Designing a minibinder against RsfS

A tryptophan lies on a strand of the ribosomal silencing factor RsfS, in a site that mixes aromatic and aliphatic side chains with acidic ones. That site is the target of a 64-residue minibinder. All the structures and binding effects here come from calculation, not experiment.

Target sequence: MEVVEIAKIAQQALEDKMGEDIKVLDLKGISNIADYFVIASGNNVNHLRAMADEVEQKLFKVGVKLHHSEGYSVATWILLDFGNILVHLFNKEQREFYSLDHLWGDAKNV

Starting binder: GEEYYELELIKKEDDKEKIVNAVRIPVDAPPEDIKILIRIFERFKRRGEKNGIDYEIKFIYKSN

The predicted pose of the binder on its target:
Amino acid sequence: MEVVEIAKIAQQALEDKMGEDIKVLDLKGISNIADYFVIASGNNVNHLRAMADEVEQKLFKVGVKLHHSEGYSVATWILLDFGNILVHLFNKEQREFYSLDHLWGDAKNV
Amino acid sequence: GEEYYELELIKKEDDKEKIVNAVRIPVDAPPEDIKILIRIFERFKRRGEKNGIDYEIKFIYKSN
């Protein structure tokens, strides 16, 4: 399975859970952090956790296992690390503050 | 606020240092925010070193 297809599955999982302002950023050739960032906003703790659960569940169904997660309990910023894809789930305040989608501003939205 | 942490990614080249990325972190941010940012910067540093680029990560407390 191509890495971009994995990113698209994560994007779909976030759409299915009503994630907001979902971006898939292609970092290949721009940064060596990952191949893709998948970034989305959620409205509250329960929404962010539901989004994270759906991403992990859908990727697990296609044989992509979660390597590491951070922030699930506090759920103002949740990281899901799938190796070549990092999924970032923010409440809106934290997304604006950290502006990760602008830190690598040359990355193309897929 | 007037107090924050700053996580800096620094490229070292010919005895010169250049900040190539920096993120401000509120002093009251959850520790998990710091862990996420450090993981991201360490991934950048580790992969850059495989290509012969010398990076340093600095975590700095700042106040006005």

The binder works mainly through one helix. Its I36, L37, I40 and F44 cover a hydrophobic surface formed by the target's W77, L79, Y98, W104 and I33, with binder E32, D33, K35, R39, R43 and R47 making contacts around them. Outside the helix, binder V23, P26 and P30 also reach the target. Each variant is built on the baseline, the best design so far, and every replacement is in the binder.

1. D33K + R43V: the prediction is far worse binding. Binder D33 hydrogen-bonds to target Q94 and Y98, while R43 pairs with target D81 and bonds to the backbone of target I33 and G83. The variant cannot be placed reliably. Valine cannot make arginine's polar contacts and lysine reverses a charge, so either could be responsible.

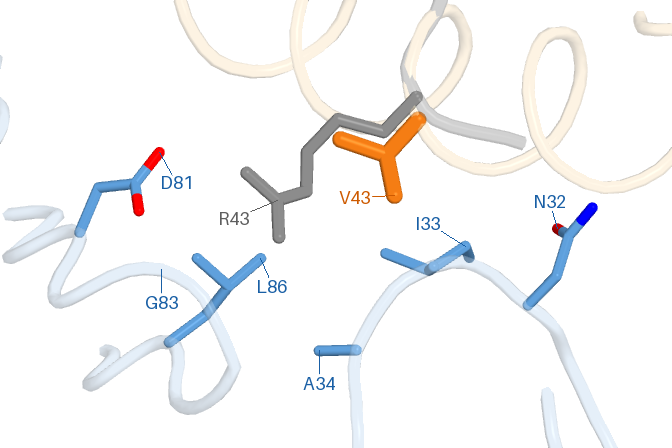
R43V laid onto the baseline pose near target I33, D81 and G83, with the old side chain gray, the new one orange and target residues blue. Here and below, any dashes link polar atoms that lie close in one sampled model; the discussion ignores those that don't recur across predictions.

2. Introduce D33S and what you get is a decline in predicted binding. Serine still touches target Y98, but gives up the hydrogen bonds to target Q94 and Y98 and the contact with W77. The salt bridge from binder R39 to target D81 goes too. Serine is probably too short to stand in for the carboxylate.

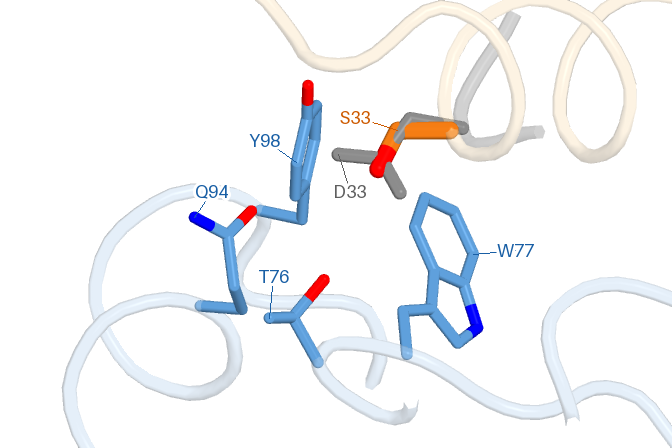
D33S with target W77, Q94 and Y98.

3. If L37W + R43G is made, binding is expected to be much poorer. Binder L37 rests against target W77 and Y98, where an indole may not fit, and glycine removes the whole R43 side chain while tending to loosen a helix. No dependable complex emerges, and the two effects cannot be separated.

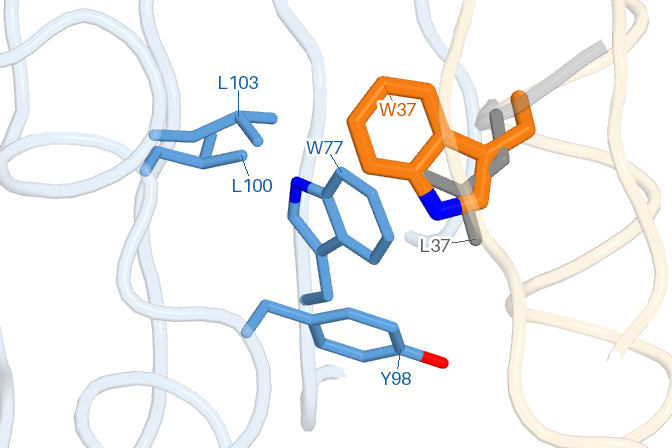
L37W with target W77, Y98 and L103.

4. E32D + F44I, when placed in the baseline, leaves predicted binding about where it was. Binder I44 keeps the contact with target I33 and adds W104. D32 stays against target G71 but brings its charge near target E70, and binder R39 loses its salt bridge. Gains and losses may cancel, and the pair is not kept.

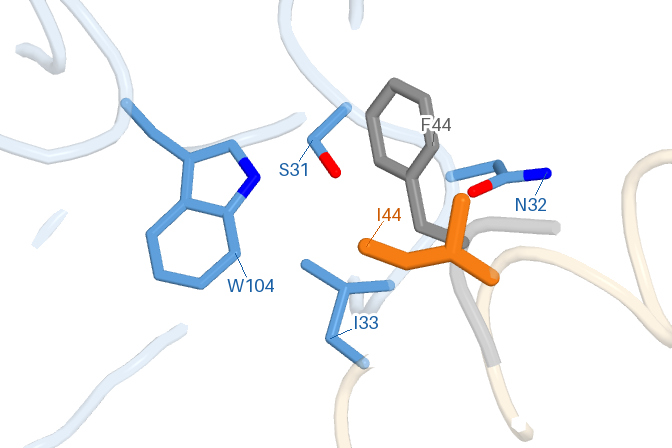
F44I with target N32, I33 and W104.

5. For R39Y, the computed call is no real difference. Tyrosine trades the salt bridge to target D81 for a hydrogen bond and lies against target H68, L79 and D81, apparently a fair exchange. Binder E32 takes over from P30 at target V74, while binder K35 and R47 give up packing against target E70 and N32, respectively. The baseline stands.

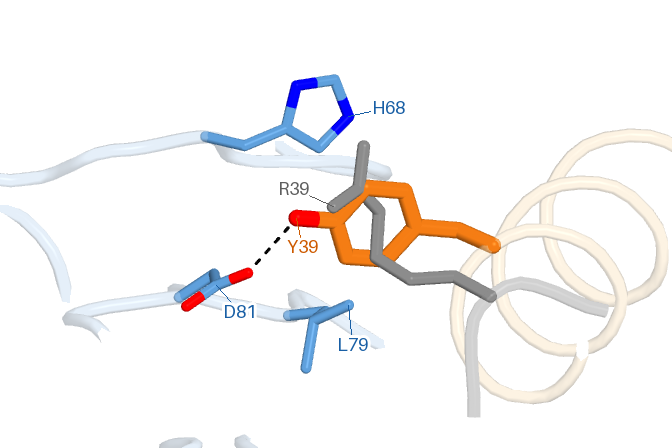
R39Y with target H68, L79 and D81.

6. Introduce I36Y and you get a steep decline in modelled binding. Binder I36 sits in the middle of the interface, against target E70, W77 and L79. With tyrosine there is no trustworthy placement, which suggests the space suits a compact aliphatic side chain better than a long ring with a polar tip.

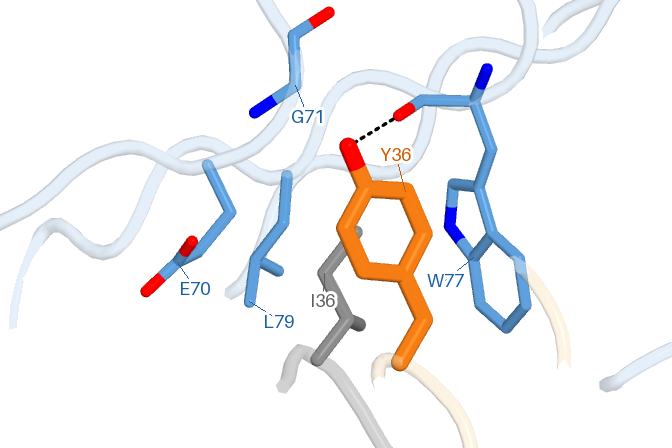
I36Y with target E70, W77 and L79.

7. If I36L + R47F is made, binding is predicted to be far poorer. Binder R47 hydrogen-bonds to the backbone of target N32 and I33, which a phenyl ring cannot do. Leucine keeps position 36 hydrophobic but changes its shape against target W77 and L79. The bound geometry is uncertain, and either replacement could be the cause.

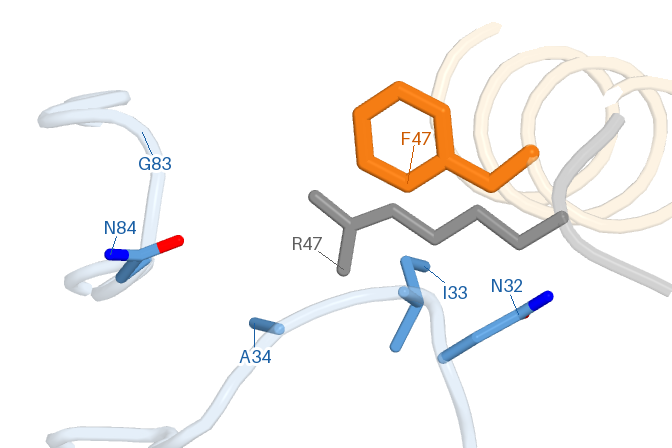
R47F with target N32, I33 and G83.

8. N21V + R43M, placed in the baseline, shifts predicted binding very unfavorably. N21, on the binder's second strand, only grazes target L103 and W104, whereas R43 is closely engaged. I suspect methionine's inability to pair with target D81 or bond to the nearby backbone, but there is no reliable complex and neither change is isolated.

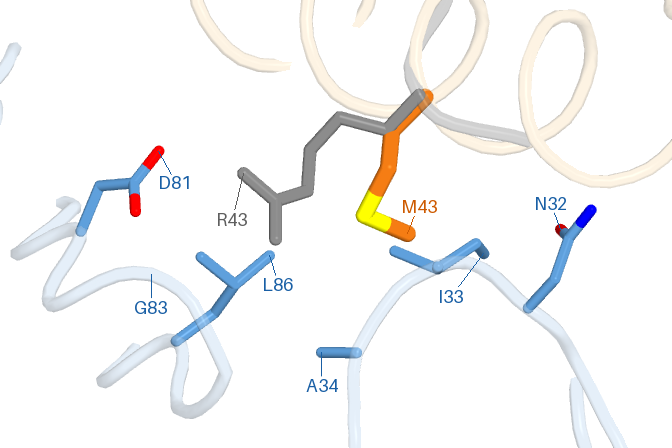
R43M overlaid on the baseline pose, with target I33, D81 and G83.

9. For D33S + R47I, the computed call is far worse. The binder finds no convincing position on the target. D33S alone is less damaging, so isoleucine probably adds a cost of its own, plausibly by removing arginine's hydrogen bonds to the backbone of target N32 and I33.

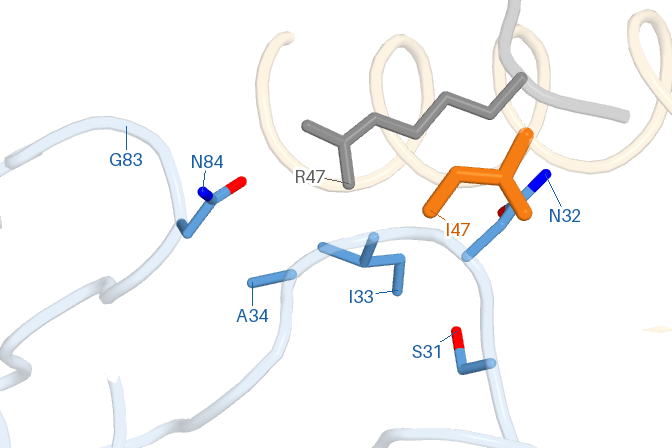
R47I overlaid on the baseline pose, with target N32 and I33.

10. Introduce P26I and the result is a large drop in predicted binding. This binder loop proline lies against the rings of target F97 and Y98, and without it the docking is uncertain. Since isoleucine is also hydrophobic, what matters may be proline's ring shape or its restraint of the loop.

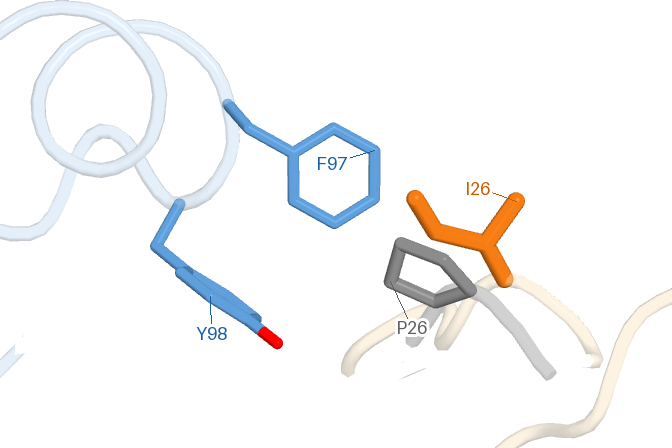
P26I with target F97 and Y98.

11. If D33L + I36L is made, expect much poorer binding. Leucine at 33 cannot hydrogen-bond to target Q94 or Y98, and leucine at 36 moves a branch point beside target W77. No clear binding mode remains. Variant 2 makes the lost aspartate a likely contributor, but the share of I36L is unknown.

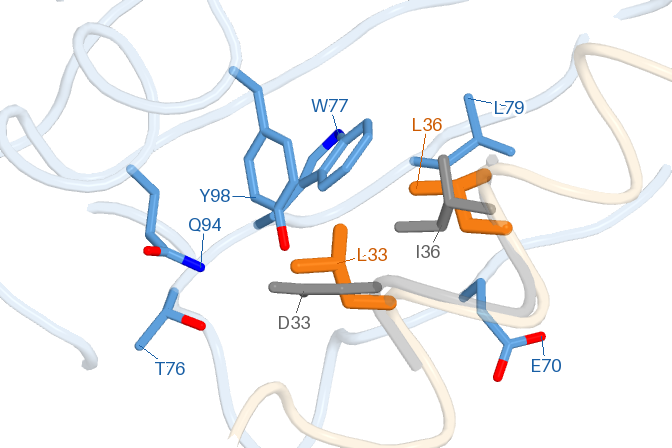
D33L + I36L overlaid on the baseline pose, with target W77, L79, Q94 and Y98.

12. E32M, placed in the baseline, shifts computed binding sharply for the worse. Binder E32 lies early in the helix, against target E70 and G71, and the methionine variant has no dependable placement. Acidic residues often stabilize the start of a helix, but the contacts themselves do not explain so large a loss.

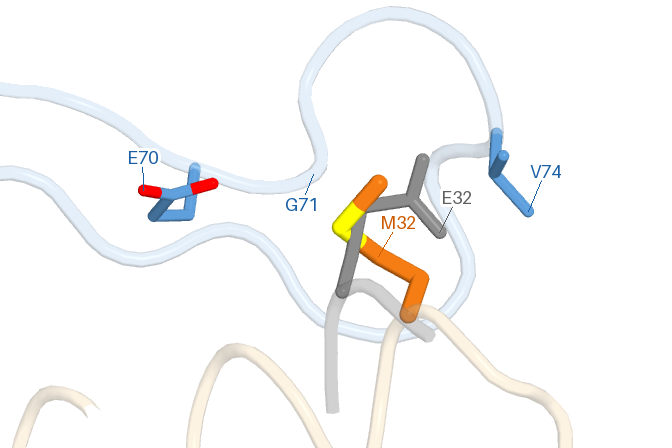
E32M with target E70, G71 and V74.

13. E32R: the prediction is far worse binding. Arginine might seem a natural partner for target E70, yet no credible complex forms. Of the replacements tried here, only aspartate, alongside F44I, is tolerated, so the position seems to prefer an acid despite its acidic neighbor.

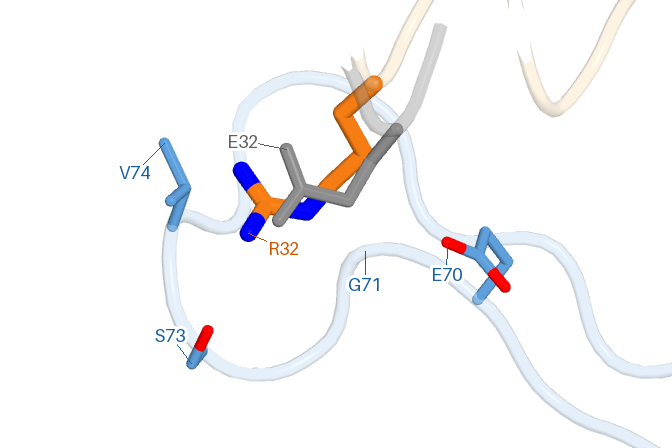
E32R with target E70, G71 and V74.

14. Introduce K35N and what you get is an improvement in predicted binding. The binder's lysine leans on target E70 without forming a salt bridge. Asparagine keeps that contact and adds a hydrogen bond, probably because its short amide is better placed to meet the carboxylate. K35N enters the baseline.

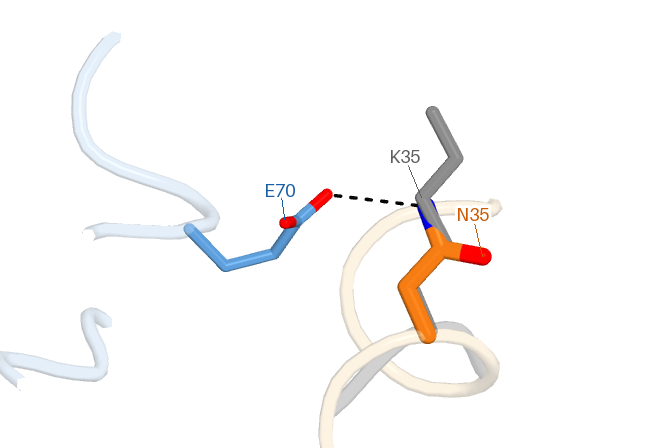
K35N with target E70.

15. If R39Y + E42N is made, binding is expected to be poorer. Binder position 42 has no persistent target contact before or after. Y39 again trades the salt bridge to target D81 for a hydrogen bond, and binder E32 replaces P30 at target V74. Now, though, target E70 loses both its contact with E32 and its new hydrogen bond from N35.

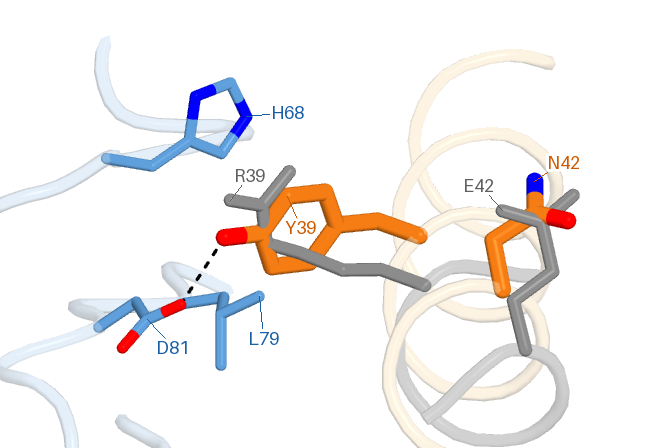
The R39Y + E42N variant with target H68, L79 and D81.

16. R39Y alone, placed in the baseline, shifts predicted binding unfavorably. The contacts change just as in variant 15, so the loss does not require E42N. A replacement that is neutral alongside binder K35 is costly alongside N35, perhaps because there is now a better arrangement at target E70 to disturb.

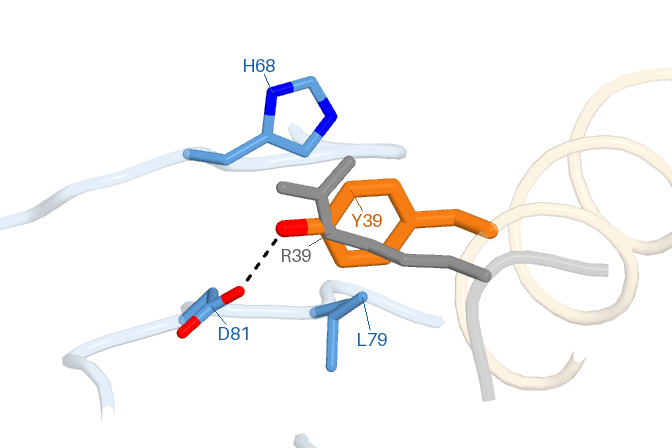
R39Y beside target H68, L79 and D81.

17. For E3L + R39Y, the computed call is worse. Position 3, on the binder's first strand, makes no lasting target contact with either side chain, and Y39 sits as before. Binder N35 keeps its hydrogen bond this time, so losing it cannot be the whole explanation. Binder E32 leaves target E70 and G71 for V74. Its departure from E70, shared with variants 15 and 16 but not 5, may contribute.

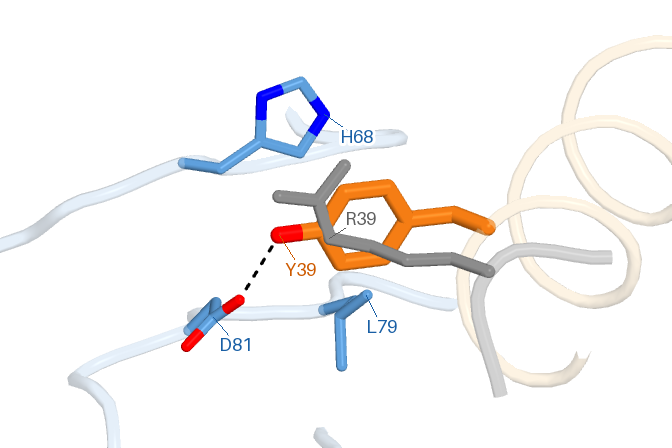
R39Y near target H68, L79 and D81.

18. Introduce F44I + N51E and modelled binding improves. Binder I44 stays against target I33, and its backbone now hydrogen-bonds to target N32. Position 51 gives up a glancing contact with that asparagine, and binder R43 loses its bond to the backbone of target I33. The smaller side chain at 44 may let this target loop settle differently, but neither replacement is tested alone. Both join the baseline.

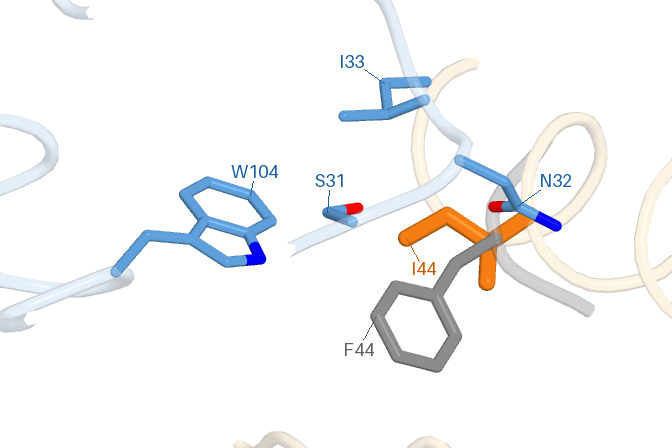
F44I beside target N32, I33 and W104.

19. If N21K is made, binding is predicted to be better. Where asparagine only brushes target L103 and W104, lysine lies against both and hydrogen-bonds to the L103 backbone. Its length probably does both jobs, with methylenes covering hydrophobic surface and the amine reaching a carbonyl. N21K is kept.

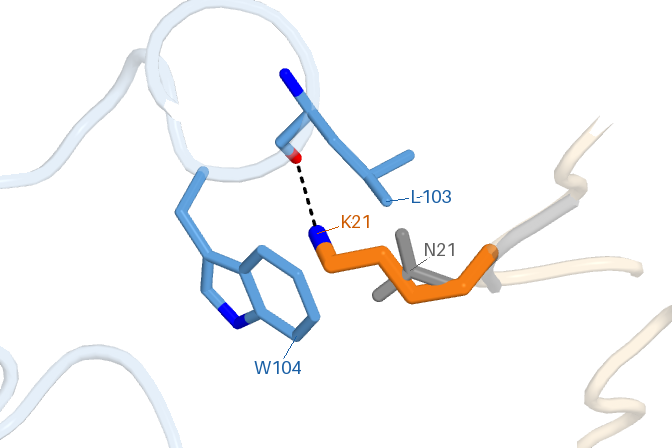
N21K with target L103 and W104.

The best design overall carries N21K + K35N + F44I + N51E. Its interface is modelled with confidence, and it is predicted to bind far better than the start.

Final binder: GEEYYELELIKKEDDKEKIVKAVRIPVDAPPEDINILIRIFERIKRRGEKEGIDYEIKFIYKSN

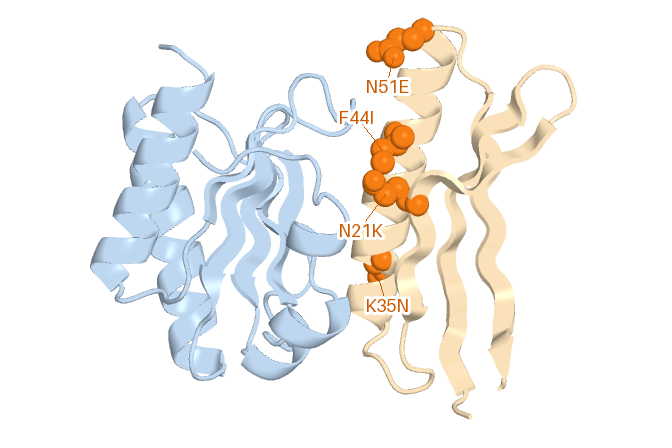
The final complex, with the target pale blue, the binder pale orange and the side chains that differ from the start as orange spheres.

For this target, the predictions favor a helix with compact aliphatic side chains at 36, 37, 40 and 44 over the target's W77, L79, I33 and W104, plus a proline at 26 against target F97 and Y98. Around that core they favor an acid at binder position 32, aspartate at 33 for target Q94 and Y98, arginines at 39 and 43 for target D81, and arginine at 47 for the target's loop backbone. The evidence for binder positions 37, 43, 44 and 47 comes only from paired replacements, and 40 is never varied.

At the edges, they favor side chains of a length to make a hydrogen bond: asparagine at 35 for target E70 and lysine at 21 for the backbone of target L103. They argue against large aromatics at binder position 36 and possibly 37, methionine or arginine at 32, tyrosine at 39 once N35 is present, and giving up the binder's P26, D33, R43 or R47.